The target was a bacterial serine acetyltransferase, or possibly one domain of it, an enzyme that acetylates serine on the way to cysteine. The site lay at the start of the chain, where a short helix and the long loop after it offered a mixture of aromatic, aliphatic and charged side chains.

Target sequence: MLVYYLYLNRNGSYIGHTSDFSTIPVLPHGIKGIFISGGAKIGKDCVIFQQVTIGSNTIPDSSSKGAPVIGDNCYIGAGAKIIGGIKIGNNCRIGANCVVTENVADNCVVVLPRPVVIQKDALNNRFYSYSQDGWIYYENGKKVMETDTENLNRLNEM

The starting point was a helical minibinder of 67 residues: NTFEDFFNEFKRRAGISDEEAEKYRSELEKSNFFKILALLYRYVPPDDEEDIDEIMKAAKEVFRSLQ

The predicted pose of the binder on its target:
Amino acid sequence: MLVYYLYLNRNGSYIGHTSDFSTIPVLPHGIKGIFISGGAKIGKDCVIFQQVTIGSNTIPDSSSKGAPVIGDNCYIGAGAKIIGGIKIGNNCRIGANCVVTENVADNCVVVLPRPVVIQKDALNNRFYSYSQDGWIYYENGKKVMETDTENLNRLNEM
Amino acid sequence: NTFEDFFNEFKRRAGISDEEAEKYRSELEKSNFFKILALLYRYVPPDDEEDIDEIMKAAKEVFRSLQ
């Protein structure tokens, strides 16, 4: 039992030994970053991507306390968080990085809102670090000191 | 067949006869923890004998609990 959890910890993962799997799920990227509560129940033929959390809510006065119950044939995208004593119906698709804290009916797709895309004329994506000699960044693998006055003014306001 | 692959390798490593293993097959198929171990075995690197041995030790404890 201790060895089991040490193995999971080396993979940055956790699967409670009391977790209830109706069938063995498909893990396209293995157990990396997966967290599954020992109270969770997971139906048959599920697909679970990396860094998914199926977690309990242990807050005693929460209306959603407990562990998730997930139906059959669910596809759970990378980084999704399914939290609390909620039910996910059969044949659901949970989009990547979705946080699901409410019940989901059968045959649903859960997605995040589409991102807002803001076009800019120019961007400064340099990663600055402050050194004893001033603000620096890397360009072509080499350390460069920032000398542009406007950039220095903005950096020094931080 | 993830269960079958794990079950066969477990029998081989534990030195359990097909007759003895078949006696407990149905209980192992229904065991949530044994299913989790089969899942872990499917995704362990095949040359990682240390981790395979740890999975097999845990599987042996499940088997003993049924006896």

All structures and binding outcomes here are computational predictions, and none came from an experiment. Each candidate was made from the best design up to that point, called the reference, and compared with it. Replacements always refer to the binder.

## Candidate 1: A58I

The complex with the binder bearing A58I was predicted to be tighter than with the starting design. With alanine at this position in its fourth helix, the binder had no reliable placement on the target. With isoleucine it settled, and the new side chain lay against Val3 and Tyr4 of the target's helix. Alanine offers only a methyl group, so the larger, branched side chain probably supplied nonpolar surface that had been missing. This candidate became the reference.

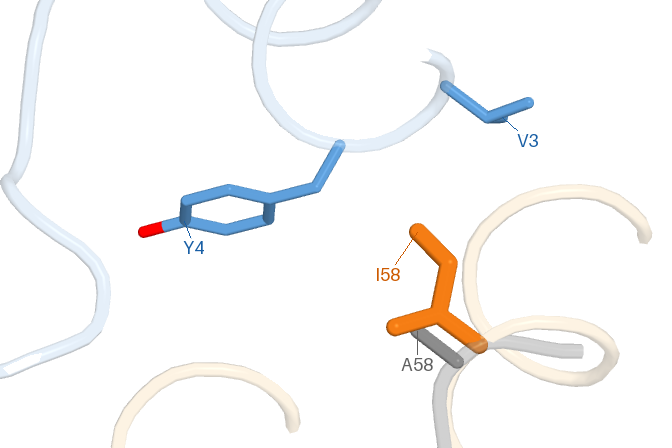
A58I beside the target's Val3 and Tyr4, with the old side chain in gray, the new one in orange and target residues in blue. Only one of the repeated predictions is pictured each time, with dashes for its possible hydrogen bonds; the discussion ignores those that don't recur across predictions.

## Candidate 2: I36Y

The computed verdict on I36Y was strongly detrimental. Ile36, in the binder's third helix, had nestled among the target's Tyr4, Ile15, His17 and Phe21, where helix and loop come together. With tyrosine there, no dependable binding arrangement emerged. A long, rigid ring was presumably hard to accommodate in a space that suited a compact aliphatic group. The reference kept its isoleucine.

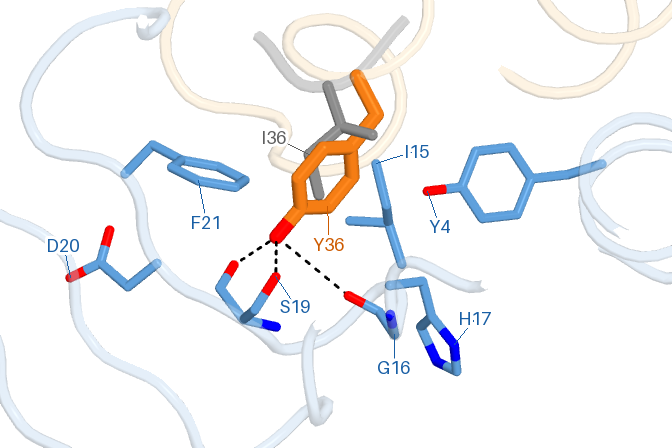
I36Y with the target's Tyr4, Ile15, His17, Phe21 and nearby loop residues.

## Candidate 3: I36E

The thing to know about I36E is that it greatly weakened the predicted interaction. Again the binder could not be placed with any certainty. Glutamate differs from isoleucine in shape and also carries a charge, and burying a carboxylate against the target's Tyr4, Ile15 and Phe21 would likely cost hydration with little in return. The replacement was dropped.

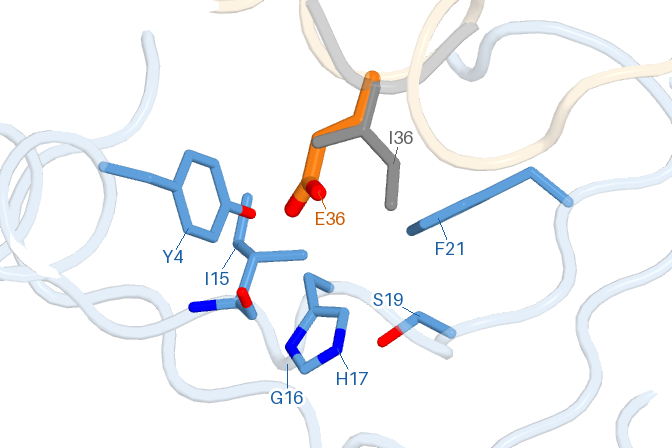
I36E laid onto the earlier design's pose, with the target's Tyr4, Ile15, His17 and Phe21.

## Candidate 4: D51S

In the D51S mutant, predicted binding was enhanced. Asp51, in the binder's fourth helix, had rested on the target's Tyr7 and formed a salt bridge with its Arg10. Serine stayed against Tyr7 and gave up the ion pair. Exposed salt bridges often contribute little, and a small neutral side chain may have sat more comfortably beside the aromatic ring than a carboxylate did. Ser51 was carried forward.

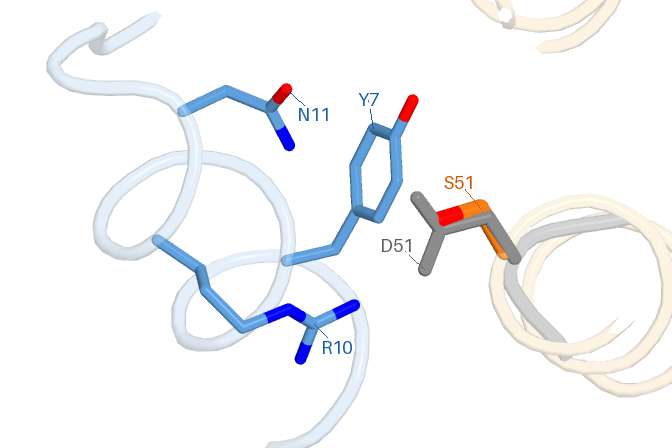
D51S with the target's Tyr7, Arg10 and Asn11.

## Candidate 5: E54I

The binder bearing E54I was predicted to outperform the reference. Glu54, about a helical turn beyond Ser51, had touched the target's Val3 and paired with its Arg10. Isoleucine leaned on the target's Tyr7 instead, while the binder's Glu50 took up a salt bridge with Arg10. The likely benefit was better nonpolar cover for the tyrosine ring without leaving the arginine unpaired. This became the new reference.

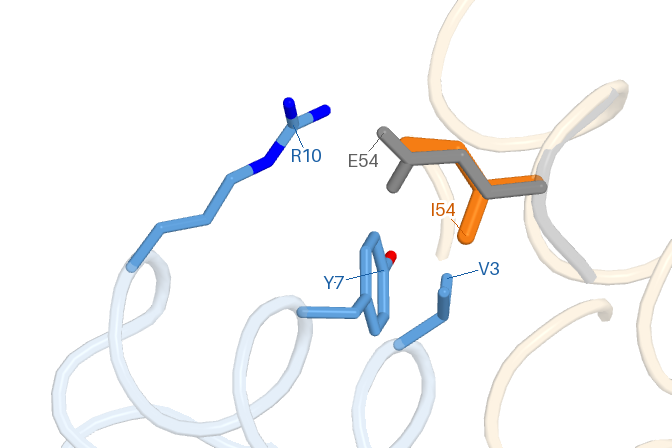
E54I with the target's Val3, Tyr7 and Arg10.

## Candidate 6: N32P and F33L

With N32P and F33L together, the modelled complex was likely tighter than with the reference. Both lay near the start of the binder's third helix. Asn32 had touched the target's Asp20, whereas proline met Thr18. Phe33 had spread across the target's Met1, Tyr4 and His17, and the smaller leucine retained only Tyr4. Elsewhere, the binder's Lys35 gained a salt bridge with the target's Asp20, and its Leu37 and Leu40 came away from Tyr4.

Proline is often comfortable in the first turn of a helix, and the shifted contacts suggested that this helix had seated itself a little differently. Neither replacement was tried alone, so the credit could not be divided. Both were kept.

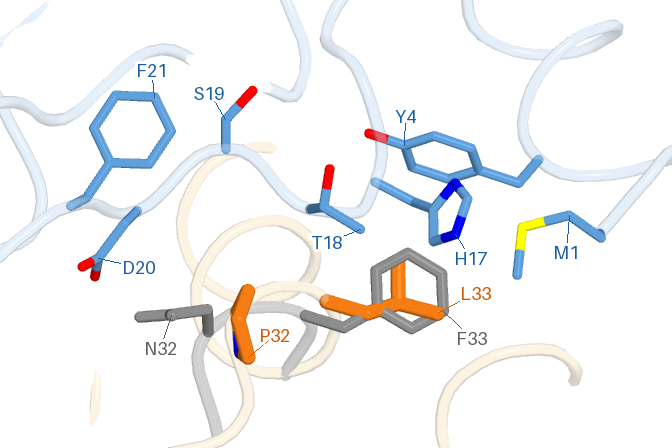
N32P and F33L with the target's Met1, Tyr4, His17, Thr18 and Asp20.

## Candidate 7: Y43F and I58L

For the pair Y43F and I58L, the computed verdict was severely detrimental. Tyr43, toward the end of the binder's third helix, had lain against the target's Leu27 and Gly30 and hydrogen-bonded to the Leu27 backbone. Ile58 had covered the target's Val3 and Tyr4. Both replacements were conservative, one removing a hydroxyl and the other moving a branch point, yet the binder lost its defined position. This candidate alone could not show which was responsible, and neither was retained.

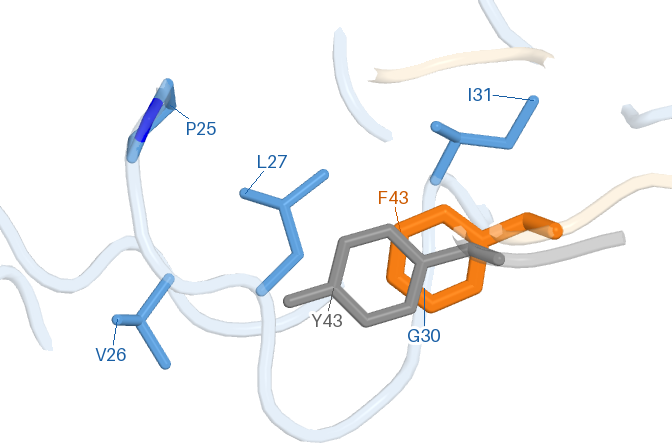
Y43F, one of this candidate's replacements, with the target's Pro25, Val26, Leu27, Gly30 and Ile31.

## Candidate 8: Y43F

Taken by itself, Y43F sharply weakened the predicted interaction. Once more there was no trustworthy model of the complex. Phenylalanine preserves the ring but lacks the hydroxyl, which pointed to the hydrogen bond with the target's Leu27 backbone as an important anchor. This replacement was sufficient to account for the previous result, leaving the effect of I58L unknown. Tyr43 stayed.

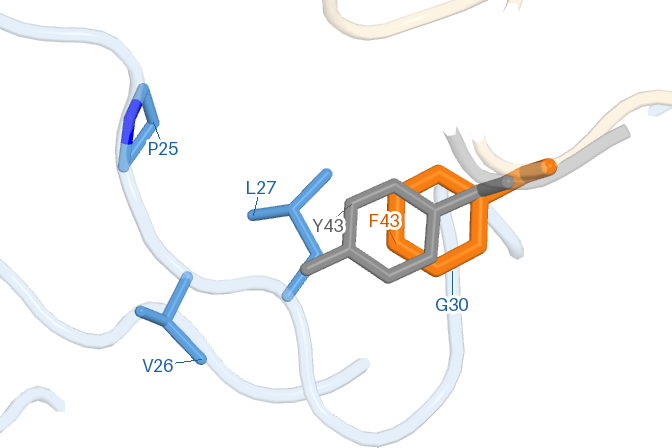
Y43F with the target's Pro25, Val26, Leu27 and Gly30.

## Candidate 9: K57S

In the K57S mutant, predicted binding was preserved at about the same level. Position 57 was next to Ile58 in the binder's fourth helix, but neither lysine nor serine made lasting contact with the target. Neighbours along a helix point in quite different directions, which probably explained why length and charge mattered so little here. The reference was unchanged.

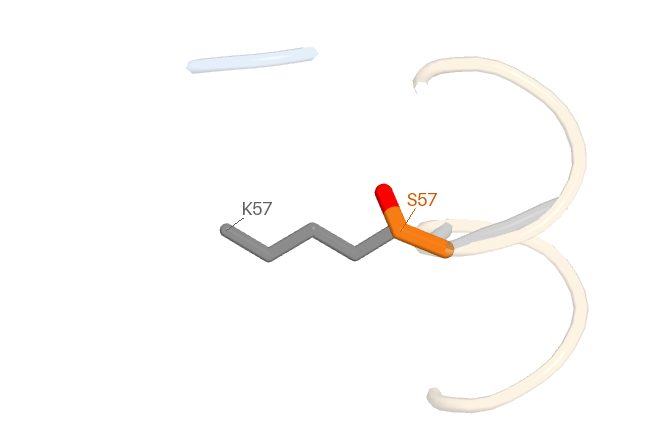
K57S, with no target residue close enough to be drawn.

## Candidate 10: F7L

The binder bearing F7L was predicted to perform like the reference. Neither phenylalanine nor leucine at this position in the binder's first helix engaged the target consistently. A hydrogen bond that the reference made between its Ser51 and the target's Arg10 disappeared at no evident cost, suggesting that it was dispensable. With nothing gained, Phe7 was retained.

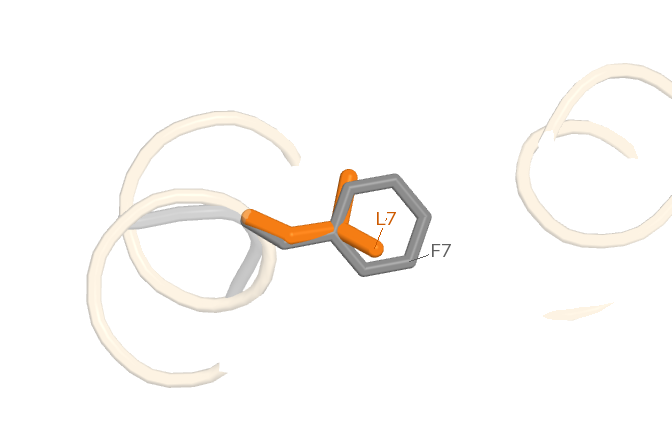
F7L, which had no target residue near enough to show.

## Candidate 11: I36M

The complex with the binder bearing I36M was predicted to be much looser than with the reference. Methionine reached the same target residues as isoleucine had: Tyr4, Ile15, His17 and Phe21. Farther off, the binder's Leu40 gained contact with the target's Tyr4, and its Tyr43 gained a hydrogen bond to the target's Pro25 backbone. The salt bridge from binder Lys35 to target Asp20 was lost, as was the packing of binder Ile55 on target Tyr7.

These exchanges did not readily explain so large a drop. Taken with the tyrosine and glutamate results, it suggested that the pocket favored the short, branched shape of isoleucine and that hydrophobicity alone was insufficient. Methionine was not adopted.

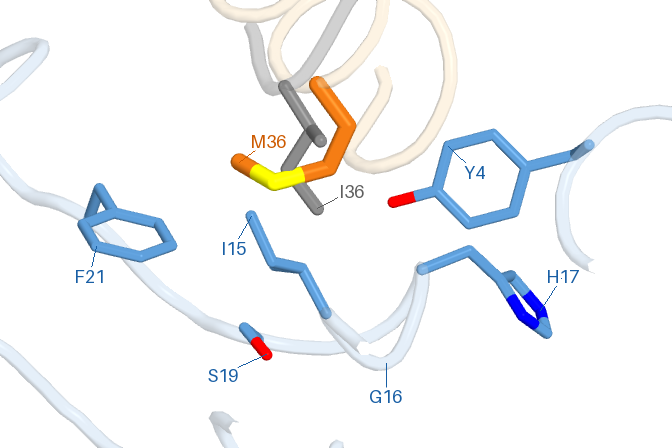
I36M with the target's Tyr4, Ile15, His17 and Phe21.

## Candidate 12: Y43V and I58W

The combination of Y43V and I58W was computed to be highly detrimental. No convincing arrangement of the complex remained. Valine could offer neither the reach of Tyr43 nor its hydrogen bond to the target's Leu27, and tryptophan may have been too bulky against the target's Val3 and Tyr4. Their separate effects were unresolved, and both were discarded.

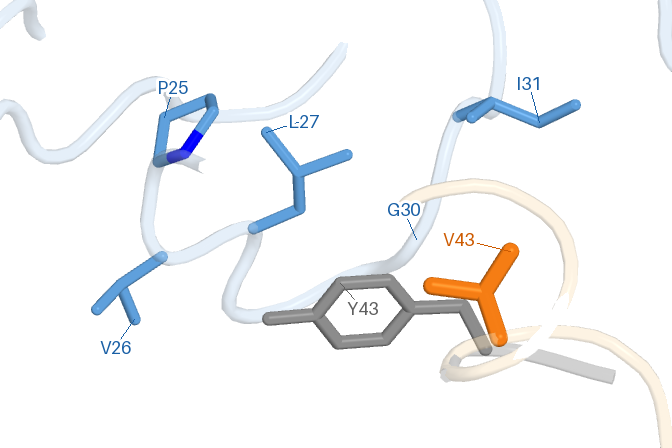
Y43V, one of this candidate's replacements, with the target's Pro25, Val26, Leu27, Gly30 and Ile31.

## Candidate 13: D48E

The point about D48E is that it left the predicted interaction essentially alone. Position 48 lay in the loop leading into the binder's fourth helix and had no persistent partner on the target. Glutamate kept the charge and added a methylene, but found no partner either. The reference kept Asp48.

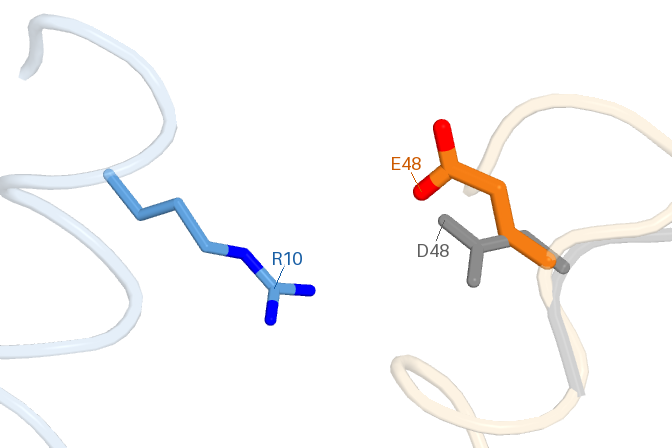
D48E with the target's Arg10.

## Candidate 14: L39N

In the L39N mutant, predicted binding was greatly diminished. Leu39, in the binder's third helix, had pressed against Ile24, Pro25 and Leu27 of the target's loop. With asparagine, the binder's position became uncertain. The two side chains have similar outlines, so polarity was the likely problem, since an amide needs hydrogen-bond partners that those hydrocarbon side chains cannot provide. The replacement was set aside.

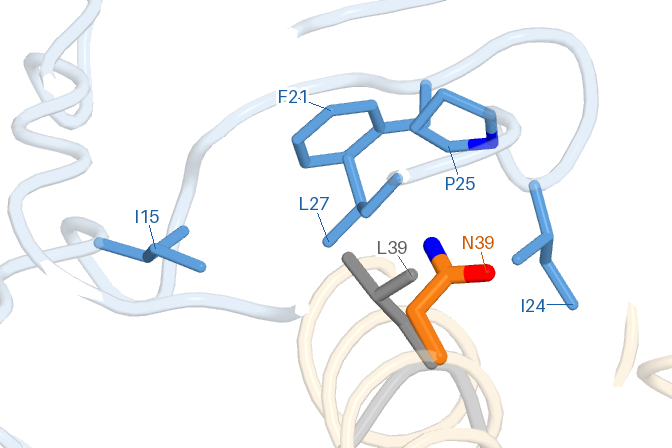
L39N laid onto the earlier design's pose, with the target's Ile15, Phe21, Ile24, Pro25 and Leu27.

## Candidate 15: F3Y

The binder bearing F3Y was expected to perform about as well as the reference. Phe3, in the binder's first helix, only grazed the target's Ile24, and tyrosine did the same. Elsewhere, the binder's Ile36 and Leu39 picked up the target's Ser19 and Phe21 respectively, and its Tyr43 gained a hydrogen bond to the target's Pro25 backbone. The binder's Ser51 lost its hydrogen bond to the target's Arg10, and its Ile55 left the target's Tyr7. This reshuffling brought no net advantage, and the reference stood.

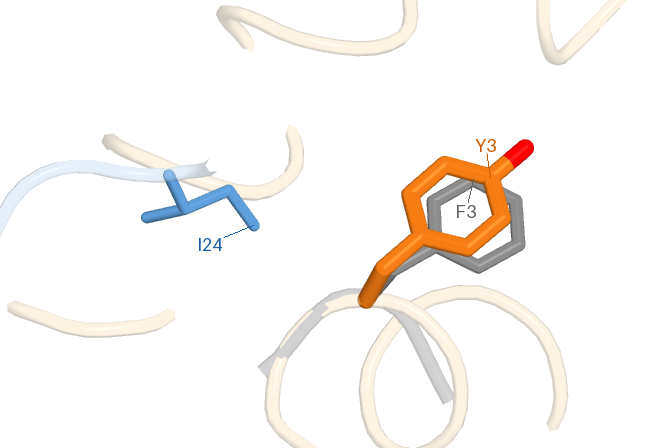
F3Y with the target's Ile24.

## Candidate 16: Y43S

With Y43S, the modelled complex was likely looser than with the reference. Serine merely brushed the target's Leu27, Gly30 and Ile31, and the hydrogen bond to the Leu27 backbone was gone. The binder's Arg42 gained a hydrogen bond to the target's Pro25 backbone, but its Lys35 and Ile55 lost their hold on the target's Asp20 and Tyr7.

A hydroxyl on so short a side chain apparently could not stand in for one at the tip of a ring. The contacts did not establish why serine did less harm than phenylalanine, though the new bond from Arg42 may have helped. Tyr43 again stayed.

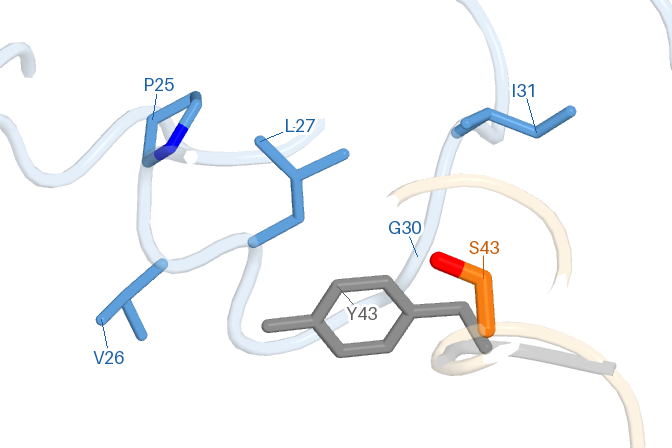
Y43S with the target's Pro25, Val26, Leu27, Gly30 and Ile31.

## Candidate 17: L39M

The computed verdict on L39M was that it made little difference. Methionine maintained the contacts of leucine with the target's Ile24, Pro25 and Leu27 and also reached Phe21. Set beside the asparagine result, this suggested that position 39 needed nonpolar bulk but allowed some freedom of shape, unlike position 36. The added contact brought no clear gain, so leucine remained.

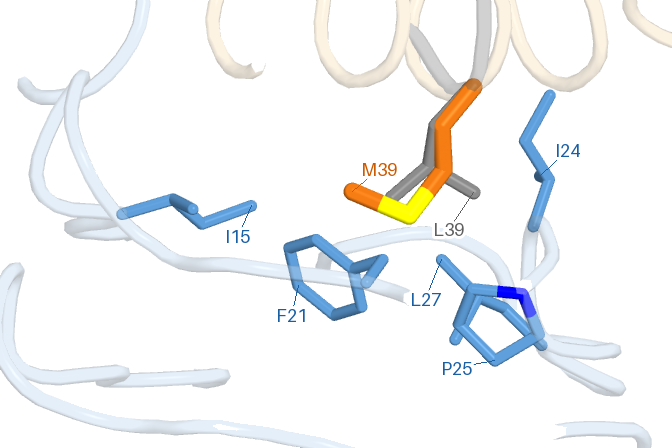
L39M with the target's Ile15, Phe21, Ile24, Pro25 and Leu27.

## The resulting design

The best design overall was candidate 6, carrying N32P, F33L, D51S, E54I and A58I. Its predicted binding was far better than that of the start, and its interface was modelled with confidence.

Final sequence: NTFEDFFNEFKRRAGISDEEAEKYRSELEKSPLFKILALLYRYVPPDDEESIDIIMKIAKEVFRSLQ

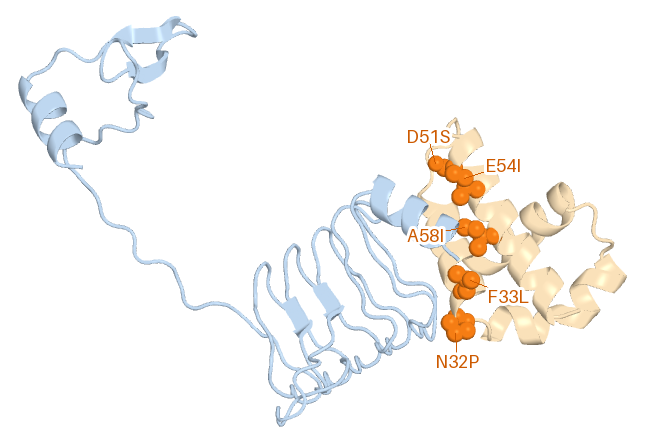
The whole final complex, with the target in pale blue, the binder in pale orange and side chains that differ from the start as orange spheres.

## What this target favored

The predictions favored an interface carried by the binder's third and fourth helices. In the third, they called for isoleucine at 36, among the target's Tyr4, Ile15, His17 and Phe21, and for a nonpolar leucine or methionine at 39, against the target's Ile24, Pro25 and Leu27. Position 43 was best served by tyrosine, with both ring and hydroxyl available to the target's Leu27. The binder's Leu40, never varied, lay on the target's Tyr7, Leu8 and Ile31, while Pro32 and Leu33 were favored as a pair.

In the fourth helix, the predictions preferred isoleucine at 58 over the target's Val3 and Tyr4. Around the target's Tyr7, they preferred serine at 51 and isoleucine at 54, alongside the binder's Ile55. Salt bridges completed the modelled interface, from binder Glu50 to target Arg10 and from binder Lys35 to target Asp20.

The replacements tried at binder positions 3, 7, 48 and 57 made little predicted difference. The predictions argued against acidic side chains at 51 and 54, a polar amide at 39, a larger, charged or unbranched substitute at 36, and giving up the tyrosine at 43.